# Reading a three-helix minibinder against a DUF6406 domain

## The starting design and how it sits

The target is a DUF6406 domain-containing protein from Fodinicola; "DUF" marks a domain of unknown function. The binder is an 86-residue minibinder, a bundle of three helices. No affinity measurements support the binding outcomes given here: they are computed, and so are the structures.

Target sequence: MPSPPIPTHQDRAQDLMTYPANKLIIRHGVEHPTSAGTITGVSASREDDGTPSVVLAVKATDAAPANRDLRPGETFVIGREKWQMADLRRVDTPDWYAVLTRVR

Starting binder sequence: SLEEIKKKVAQLIAFMYEIVYDLAEEFSEKEFIELAYNQTVLFVEQLKKKFNLSDEEAEKLFEKMLPVMKKLVLEFYRIVVEERNQ

Modelled complex:
């Protein structure tokens, strides 16, 4: 049986993996593909002293996922990239988000 | 349903305004355009999964939404920056 031609369509998630960014916004509950893997916003809270913190699920390509518990200014690695959790906004709401910046 | 999709679009627009309001002094105009692109991609992918949209339906939605989201983010940015420069 002849195979049908391969359909052409845009894979927009692939764009996020192909075109690296230096800043990312990670929303509560949203899986963000990147060139090094995926980053997902799991939870955000305040510690007893009022310091905000976030849990990101970090899944480097071909690696097991790992949760990272981060305070502002702390860094983490995904694949060969290093990122800083630069800021965490609207922590006390369901619409919190983390601002990540790429470290050289 | 269509009504659920419209509500989720409105929620995304509100979220984009909040981000621009929060980060206008930290992100450039170009970075907000990149954000609009990224957030539209993520939104459409989530809707595609939730409502079992075909590839064609998802692409049509993305093509409609992207120029609107870019325009709104730029309008939000200019409003916020102008207000803070007064």
């Amino acid at each position: 049986m002849p195979s049908p031609p391969i359909p052409t369509h845009q894979d927009r998630a692939q764009d996020l993996m192909t075109y690296p960014a230096n800043k990312l916004i990670i929303r509560h509950g949203v899986e963000h593909p990147t060139s090094a893997g995926t980053i997902t916003g799991v939870s955000a809270s305040r510690e007893d002293d009022g310091t905000p913190s976030v849990v990101l699920a970090v899944k480097a390509t071909d690696a097991a996922p790992a949760n990272r518990d981060l305070r502002p200014g702390e860094t983490f690695v995904i694949g060969r990239e290093k990122w800083q959790m630069a800021d965490l906004r609207r922590v006390d709401t369901p619409d919190w988000y983390a601002v990540l910046t790429r470290v050289r | 349903s269509l009504e659920e999709i419209k509500k989720k679009v409105a929620q995304l627009i509100a979220f984009m305004y909040e981000i621009v309001y929060d980060l206008a002094e930290e992100f450039s105009e170009k970075e907000f355009i990149e954000l609009a692109y990224n957030q539209t991609v993520l939104f459409v992918e989530q809707l595609k999964k939730k409502f079992n949209l075909s590839d064609e339906e998802a692409e049509k939605l993305f093509e409609k939404m992207l120029p609107v989201m870019k325009k709104l983010v730029l309008e939000f940015y200019r409003i916020v920056v102008e207000e803070r420069n007064q």

In the starting model, binder helix 1 lies along target strand residues R27, Y97 and V99, with its acidic residues near target R89 and R90. F15 rests on R27 and Y97, L23 on V99, and D22 forms a salt bridge with R90. The loop that follows places F27 against K23 and V99.

Helix 2 crosses from K23 and I25 towards the target's N-terminal helix, where Y37, N38, V41 and L42 meet D15, L16 and R12. Helix 3 reaches the start of the target chain: E59 forms a salt bridge with R12, and F62 lies against the same arginine.

## Helices 2 and 3 beside the target's N-terminal segment

The first step is E59S, on helix 3, and it underperforms the template in silico. E59 touches target Q10 and pairs with the positive charge of R12. S59 instead makes a side-chain hydrogen bond to the backbone of P7. The likely cost is the lost charge pairing, which a small neutral serine cannot replace. The template stays as it was.

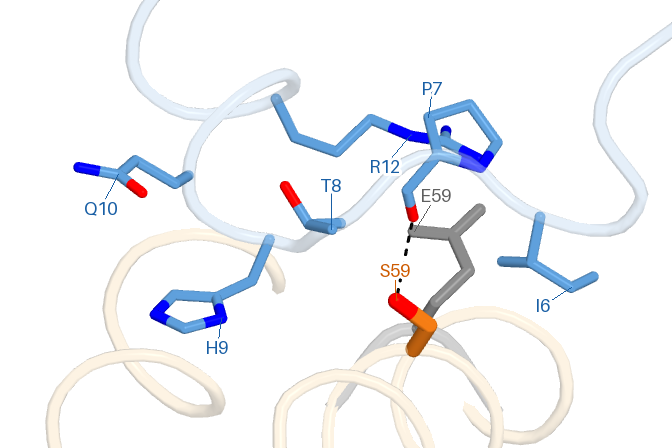
Close-up of E59S beside target residues P7, Q10 and R12, with the old side chain in gray, the new one in orange and the target in blue. Here and below, any dashes link polar atoms that lie close in one sampled model; the description keeps to bonds found in a majority of the models.

Next comes V41F, on helix 2, facing the target's N-terminal helix. Predicted affinity is lower, and the substitution is not kept. V41 sits against R12 and L16; F41 keeps R12, gains H9 and loses L16, and neighbouring L42 loses L16 too. Perhaps the bulkier ring fits less well here than the compact valine.

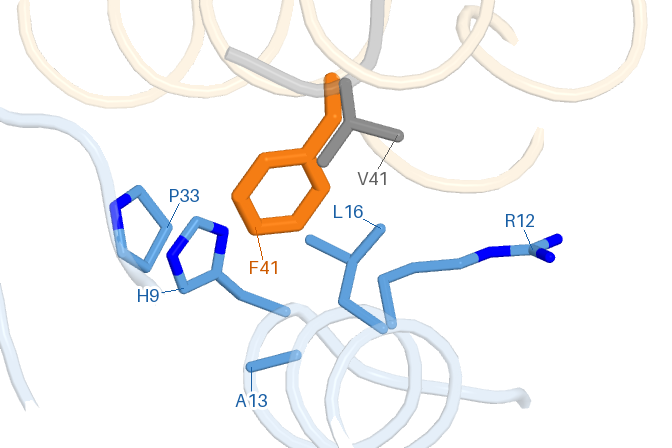
Close-up of V41F with target residues H9, R12 and L16.

## The loop after helix 1, and back to helix 3

F27H changes the loop between helices 1 and 2. It is expected to hurt binding badly, so the template is unchanged. F27 covers target K23 and V99 with a greasy aromatic ring, whereas the position of H27 cannot be modelled with confidence. Histidine is more polar, which probably suits this hydrophobic contact less well.

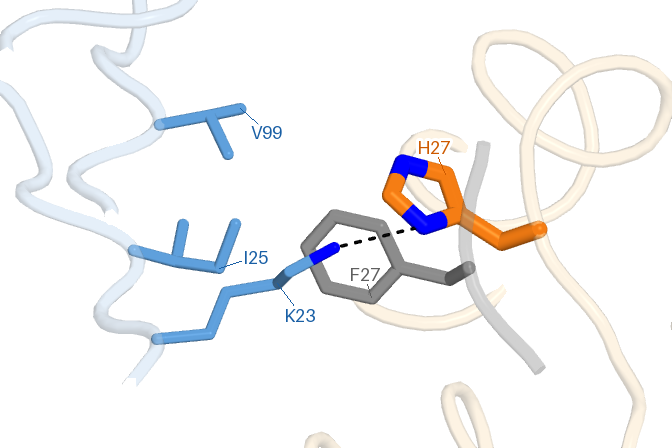
Close-up of F27H with target residues K23, I25 and V99.

The following step joins L12A on helix 1 with F62N on helix 3. The pair weakens the modelled interaction and is set aside. L12 makes only a light contact with R27, and A12 makes no lasting one. F62 loses its place against R12, and N62 finds no stable partner. Elsewhere, Y37 gives up its hydrogen bond to D15. Lost hydrophobic surface is a plausible cause, but the pair cannot show which substitution matters more.

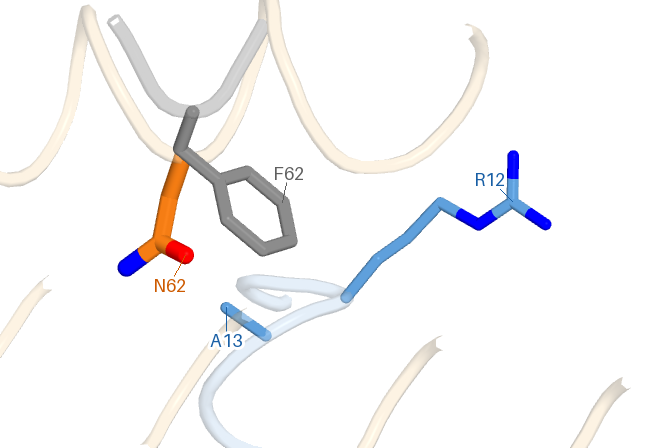
Close-up of F62N with target residues R12 and A13.

E59Y+F62Q alters two helix 3 positions together. This pair also underperforms in silico, and the template stands. Y59 still touches R12, and reaches P7, but the salt bridge is gone. Q62 leaves R12 for H9, where its side chain hydrogen-bonds to the backbone. As with S59, losing the negative charge opposite R12 may contribute, though F62Q could be equally responsible.

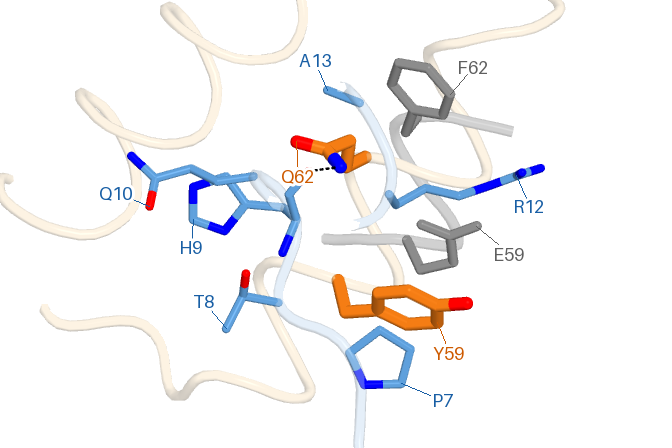
Close-up of E59Y+F62Q with target residues P7, H9, Q10 and R12.

## The far end of helix 1

E26W falls near the end of helix 1, and it outperforms the template in silico. E26 forms a salt bridge with target R89, but its negative charge also lies close to that of D87; its backbone hydrogen-bonds to K23. W26 gives up these polar links and spreads over K23, A86, D87 and V99. The broad aromatic surface, without the nearby like charge, probably more than repays the lost salt bridge. W26 joins the template, and every later step is built on it.

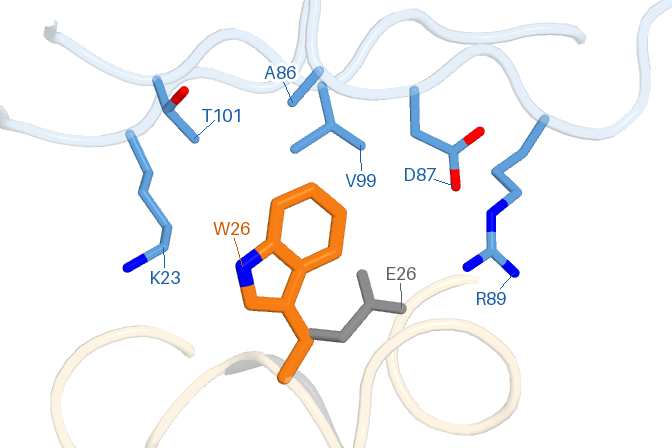
Close-up of E26W with target residues K23, A86, D87, R89 and V99.

Two turns earlier on the same helix, E18W leaves predicted affinity about level, and it is not carried forward. E18 both touches R90 and forms a salt bridge with it; W18 keeps only the touch. The surviving contact, together with the salt bridge that D22 makes to the same arginine, may cushion the loss.

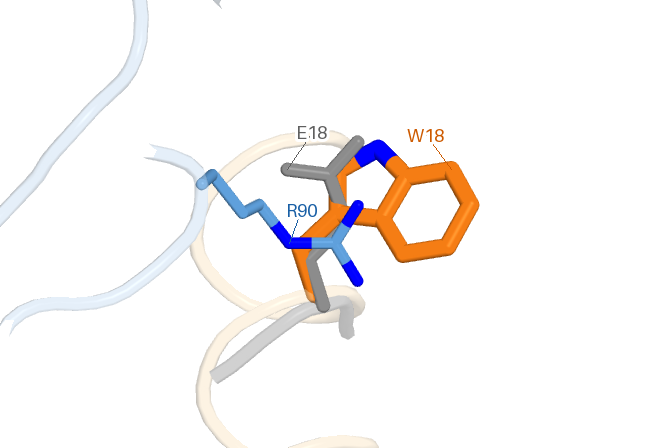
Close-up of E18W with target residue R90.

I19W+F27E combines a helix 1 substitution with one in the loop. The modelled interaction becomes far weaker, and the template is retained. I19 had rested on Y97, and F27 on K23, I25 and V99; neither replacement can be placed confidently. Glutamate, like histidine before it, is a polar stand-in for F27, which fits a need for greasy surface there. The share owed to I19W remains unknown.

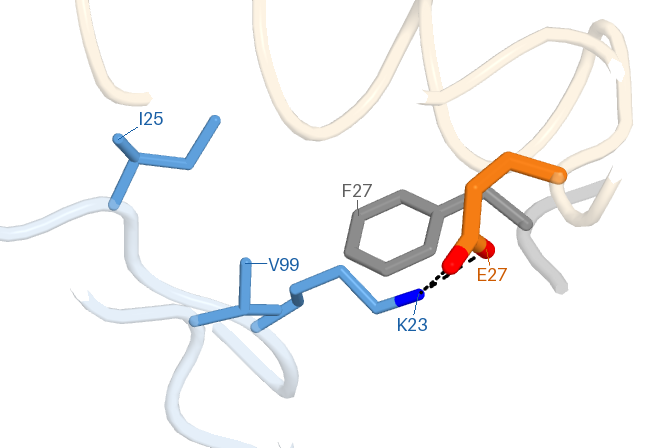
Close-up of F27E with target residues K23, I25 and V99.

## Helix 2 across the target's strands

I19V+L42A trims one side chain on helix 1 and another on helix 2. The pair is expected to enhance affinity, and both substitutions enter the template. V19 keeps the contact with Y97. A42 holds on to H32 but lets go of L16 and V30. Around it, Y37 now meets L16, V41 meets P33, and the Q39 side chain hydrogen-bonds to the backbone of I25. Smaller side chains may let helix 2 settle more favourably, but the two effects cannot be separated.

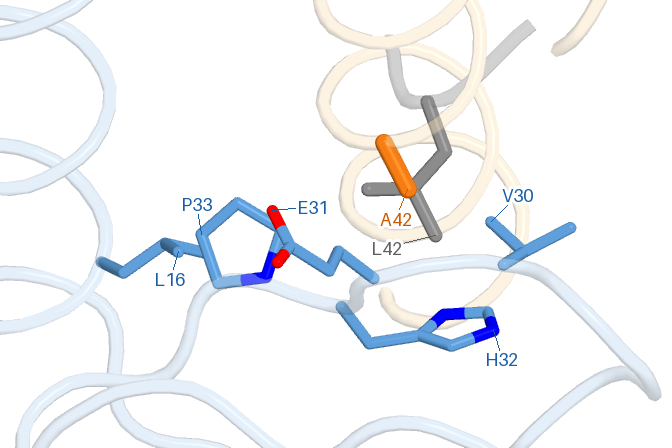
Close-up of L42A with target residues L16, V30, H32 and P33.

N38Q lengthens a polar side chain on helix 2, with no real change in predicted affinity; N38 stays. The asparagine only grazes L16, A21 and L24. Q38 touches L24 more firmly, and its side chain hydrogen-bonds to the backbone of K23. The contacts alone would suggest a gain, so they do not explain the level result.

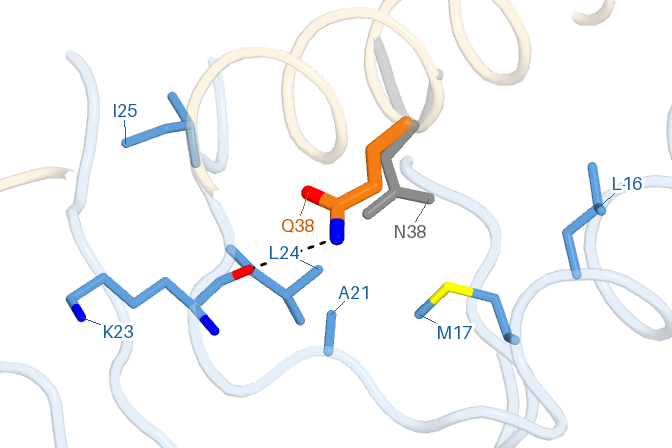
Close-up of N38Q with target residues L16, A21, K23 and L24.

On helix 3, A58N is likewise predicted to be roughly neutral, and the template keeps its alanine. A58 has just a slight contact with H9, while N58 hydrogen-bonds to R12. Meanwhile V44, on helix 2, loses its contact with H9, so the new bond may simply be offset.

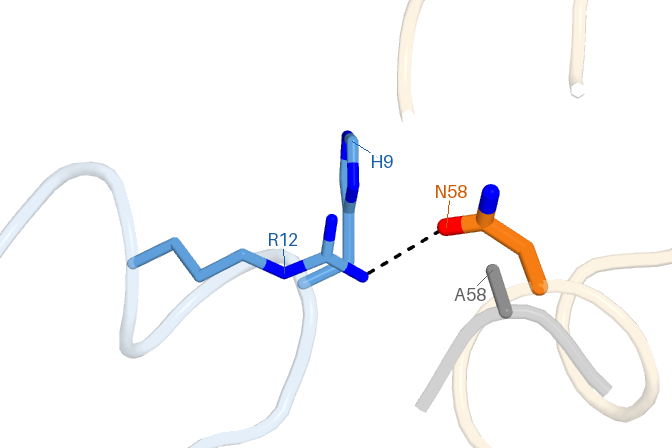
Close-up of A58N with target residues H9 and R12.

E34I+A58S pairs a helix 2 position with the same helix 3 site. In silico it performs on a par with the template, which is not updated. I34 rests more fully on A21 than E34 did, S58 has no lasting contact, and F15 adds I25. A small alanine offers little surface to gain from, which may be why the extra hydrophobic bulk brings no visible benefit.

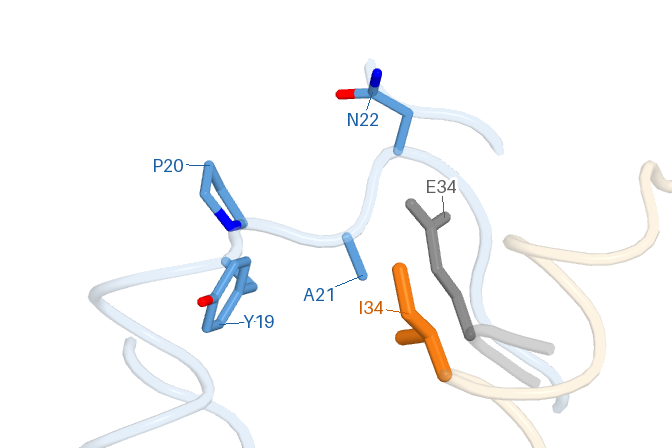
Close-up of E34I with target residues Y19, P20, A21 and N22.

E31D shortens an acidic side chain at the start of helix 2. Predicted affinity barely moves, and the substitution is dropped. Both the binder's E31 and its replacement D31 touch target K23 and form a salt bridge with it. The same charge making the same contacts is a reasonable explanation.

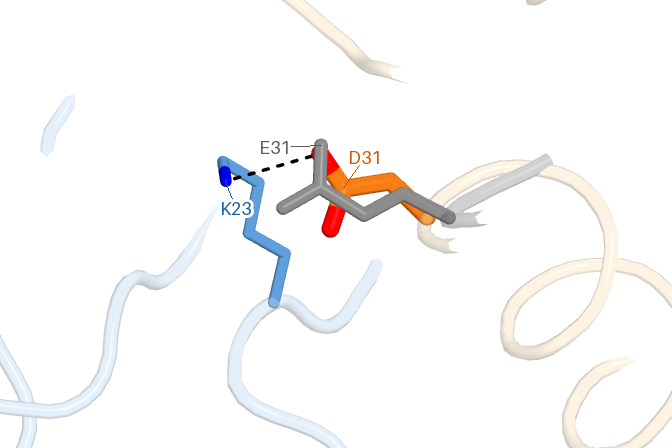
Close-up of E31D with target residue K23.

## Helix 1 again, and the outer side of helix 2

L23P places a proline within helix 1, and is expected to reduce affinity greatly. The template is left alone. L23 sits on V99; P23 loses that contact and only brushes R89 and Y97. V44 and E45 also lose H9. Proline is a poor fit inside a helix, so the damage probably extends beyond one lost hydrophobic contact.

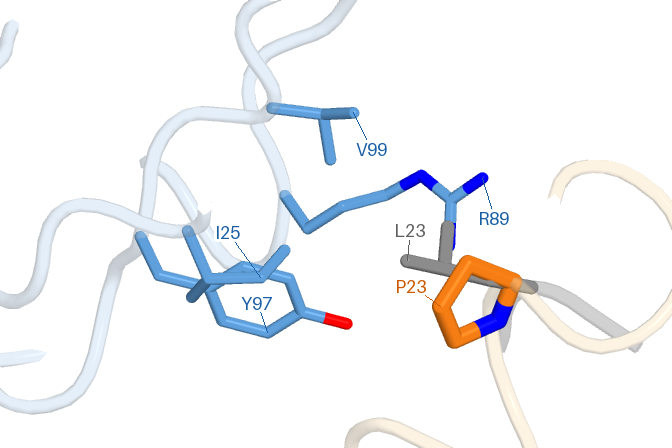
Close-up of L23P with target residues R89, Y97 and V99.

E18H returns to the position facing R90, and the prediction is again about even, so E18 remains. H18 touches R90 without the salt bridge, just as W18 did. Once more, that contact and the neighbouring D22 salt bridge may be enough.

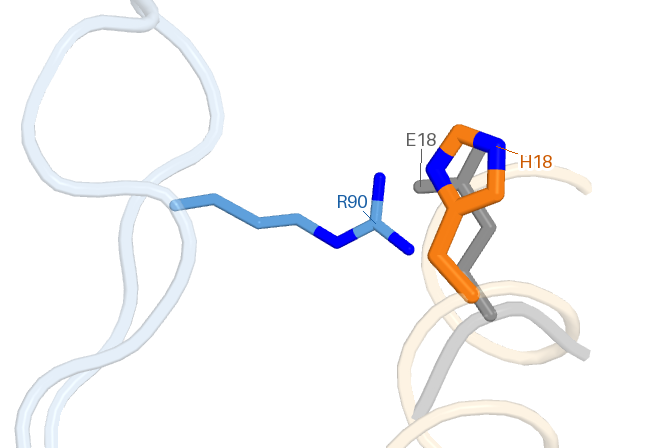
Close-up of E18H with target residue R90.

K49E reverses a charge on helix 2, yet the modelled interaction is neither clearly stronger nor weaker; K49 is kept. The lysine forms a salt bridge with the target's own E31, whereas E49 puts two negative charges near each other. That should be unfavourable, so the contacts leave the neutral result unexplained. This pairing may count for little overall.

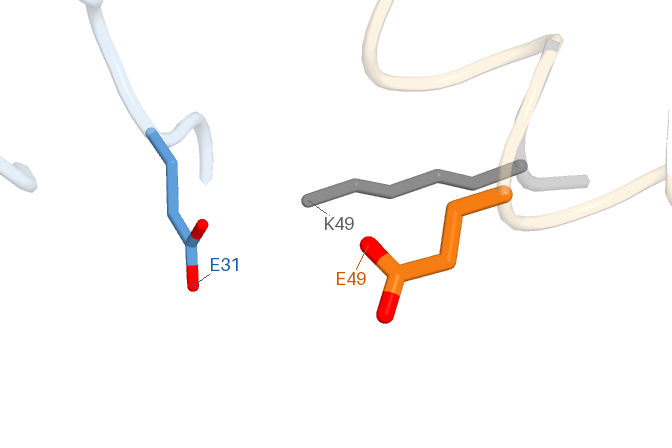
Close-up of K49E with target residue E31.

F15H+L23W changes two hydrophobic positions on helix 1. It is predicted to bind far more weakly, and the template holds. F15 had covered R27 and Y97, and L23 had covered V99; neither new side chain has a reliable modelled position. Losing hydrophobic contact at F15 is a likely factor, but an oversized ring at position 23 could be as well.

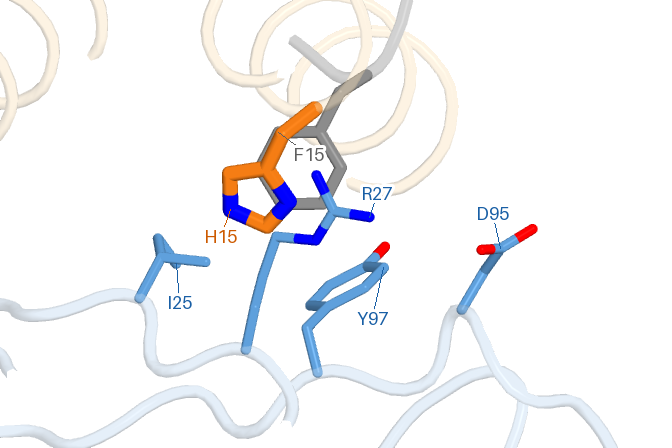
Close-up of F15H with target residues R27 and Y97.

E34R+V44I acts at two points on helix 2, and predicted affinity stays near that of the template, which is not replaced. The R34 side chain hydrogen-bonds to the backbone of D15 and Y19 and lies against Y19 and A21. Against that, I44 and E45 no longer meet H9, and the salt bridge from E59 to R12 disappears. Gains at one end may balance losses at the other.

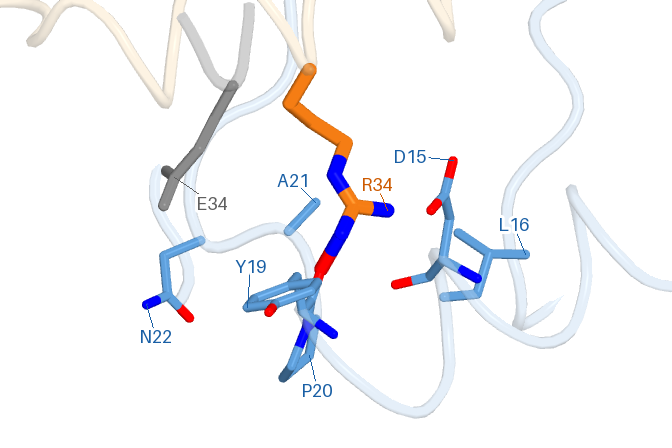
Close-up of E34R with target residues D15, Y19 and A21.

## The best design as a whole

The best design is the template carrying E26W, I19V and L42A. Its predicted affinity is far higher than that of the starting design, and its interface is modelled with confidence.

Best binder sequence: SLEEIKKKVAQLIAFMYEVVYDLAEWFSEKEFIELAYNQTVAFVEQLKKKFNLSDEEAEKLFEKMLPVMKKLVLEFYRIVVEERNQ

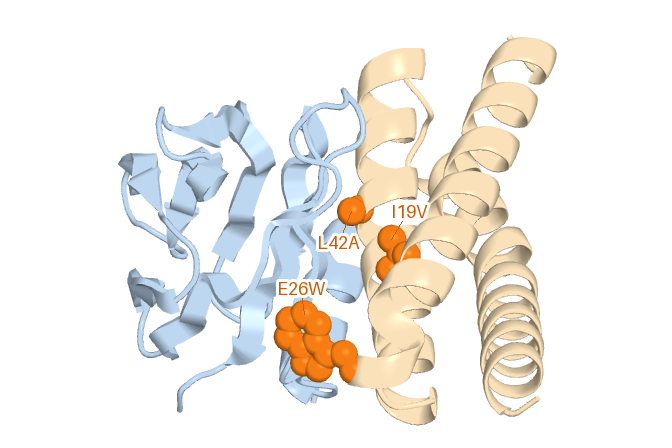
The whole complex, with the target in pale blue, the binder in pale orange and the side chains that differ from the start as orange spheres.

## What this target wants from a binder

The predictions favor a hydrophobic strip along helix 1 and the loop after it. Position 27 calls for a greasy aromatic: histidine alone is far worse, and glutamate is too, though it came with I19W. Leucine suits position 23 against V99, where proline should be avoided; tryptophan there remains doubtful because it was tried only with F15H. Phenylalanine at 15 looks valuable on the same evidence, with the same doubt.

At position 26, a broad aromatic over K23, A86, D87 and V99 is favored over an acid close to D87. Position 19 accepts valine against Y97, and 42 accepts alanine near H32, but these were tested only together.

Towards the target's N-terminal segment, compact valine is preferred to phenylalanine at 41. Glutamate at 59 is the best choice tried opposite R12, although the neutral E34R+V44I model lacks that salt bridge, so its weight is uncertain. At 62, phenylalanine is favored over asparagine or glutamine, each seen only in a pair.

Other positions are more forgiving. An acid at 31 meets K23 at either length, and 18 tolerates losing its charge while contact with R90 remains. Substitutions at 34, 38, 49 and 58 change little. An added hydrogen bond at the rim is therefore no promise of higher predicted affinity; protecting the hydrophobic strip comes first.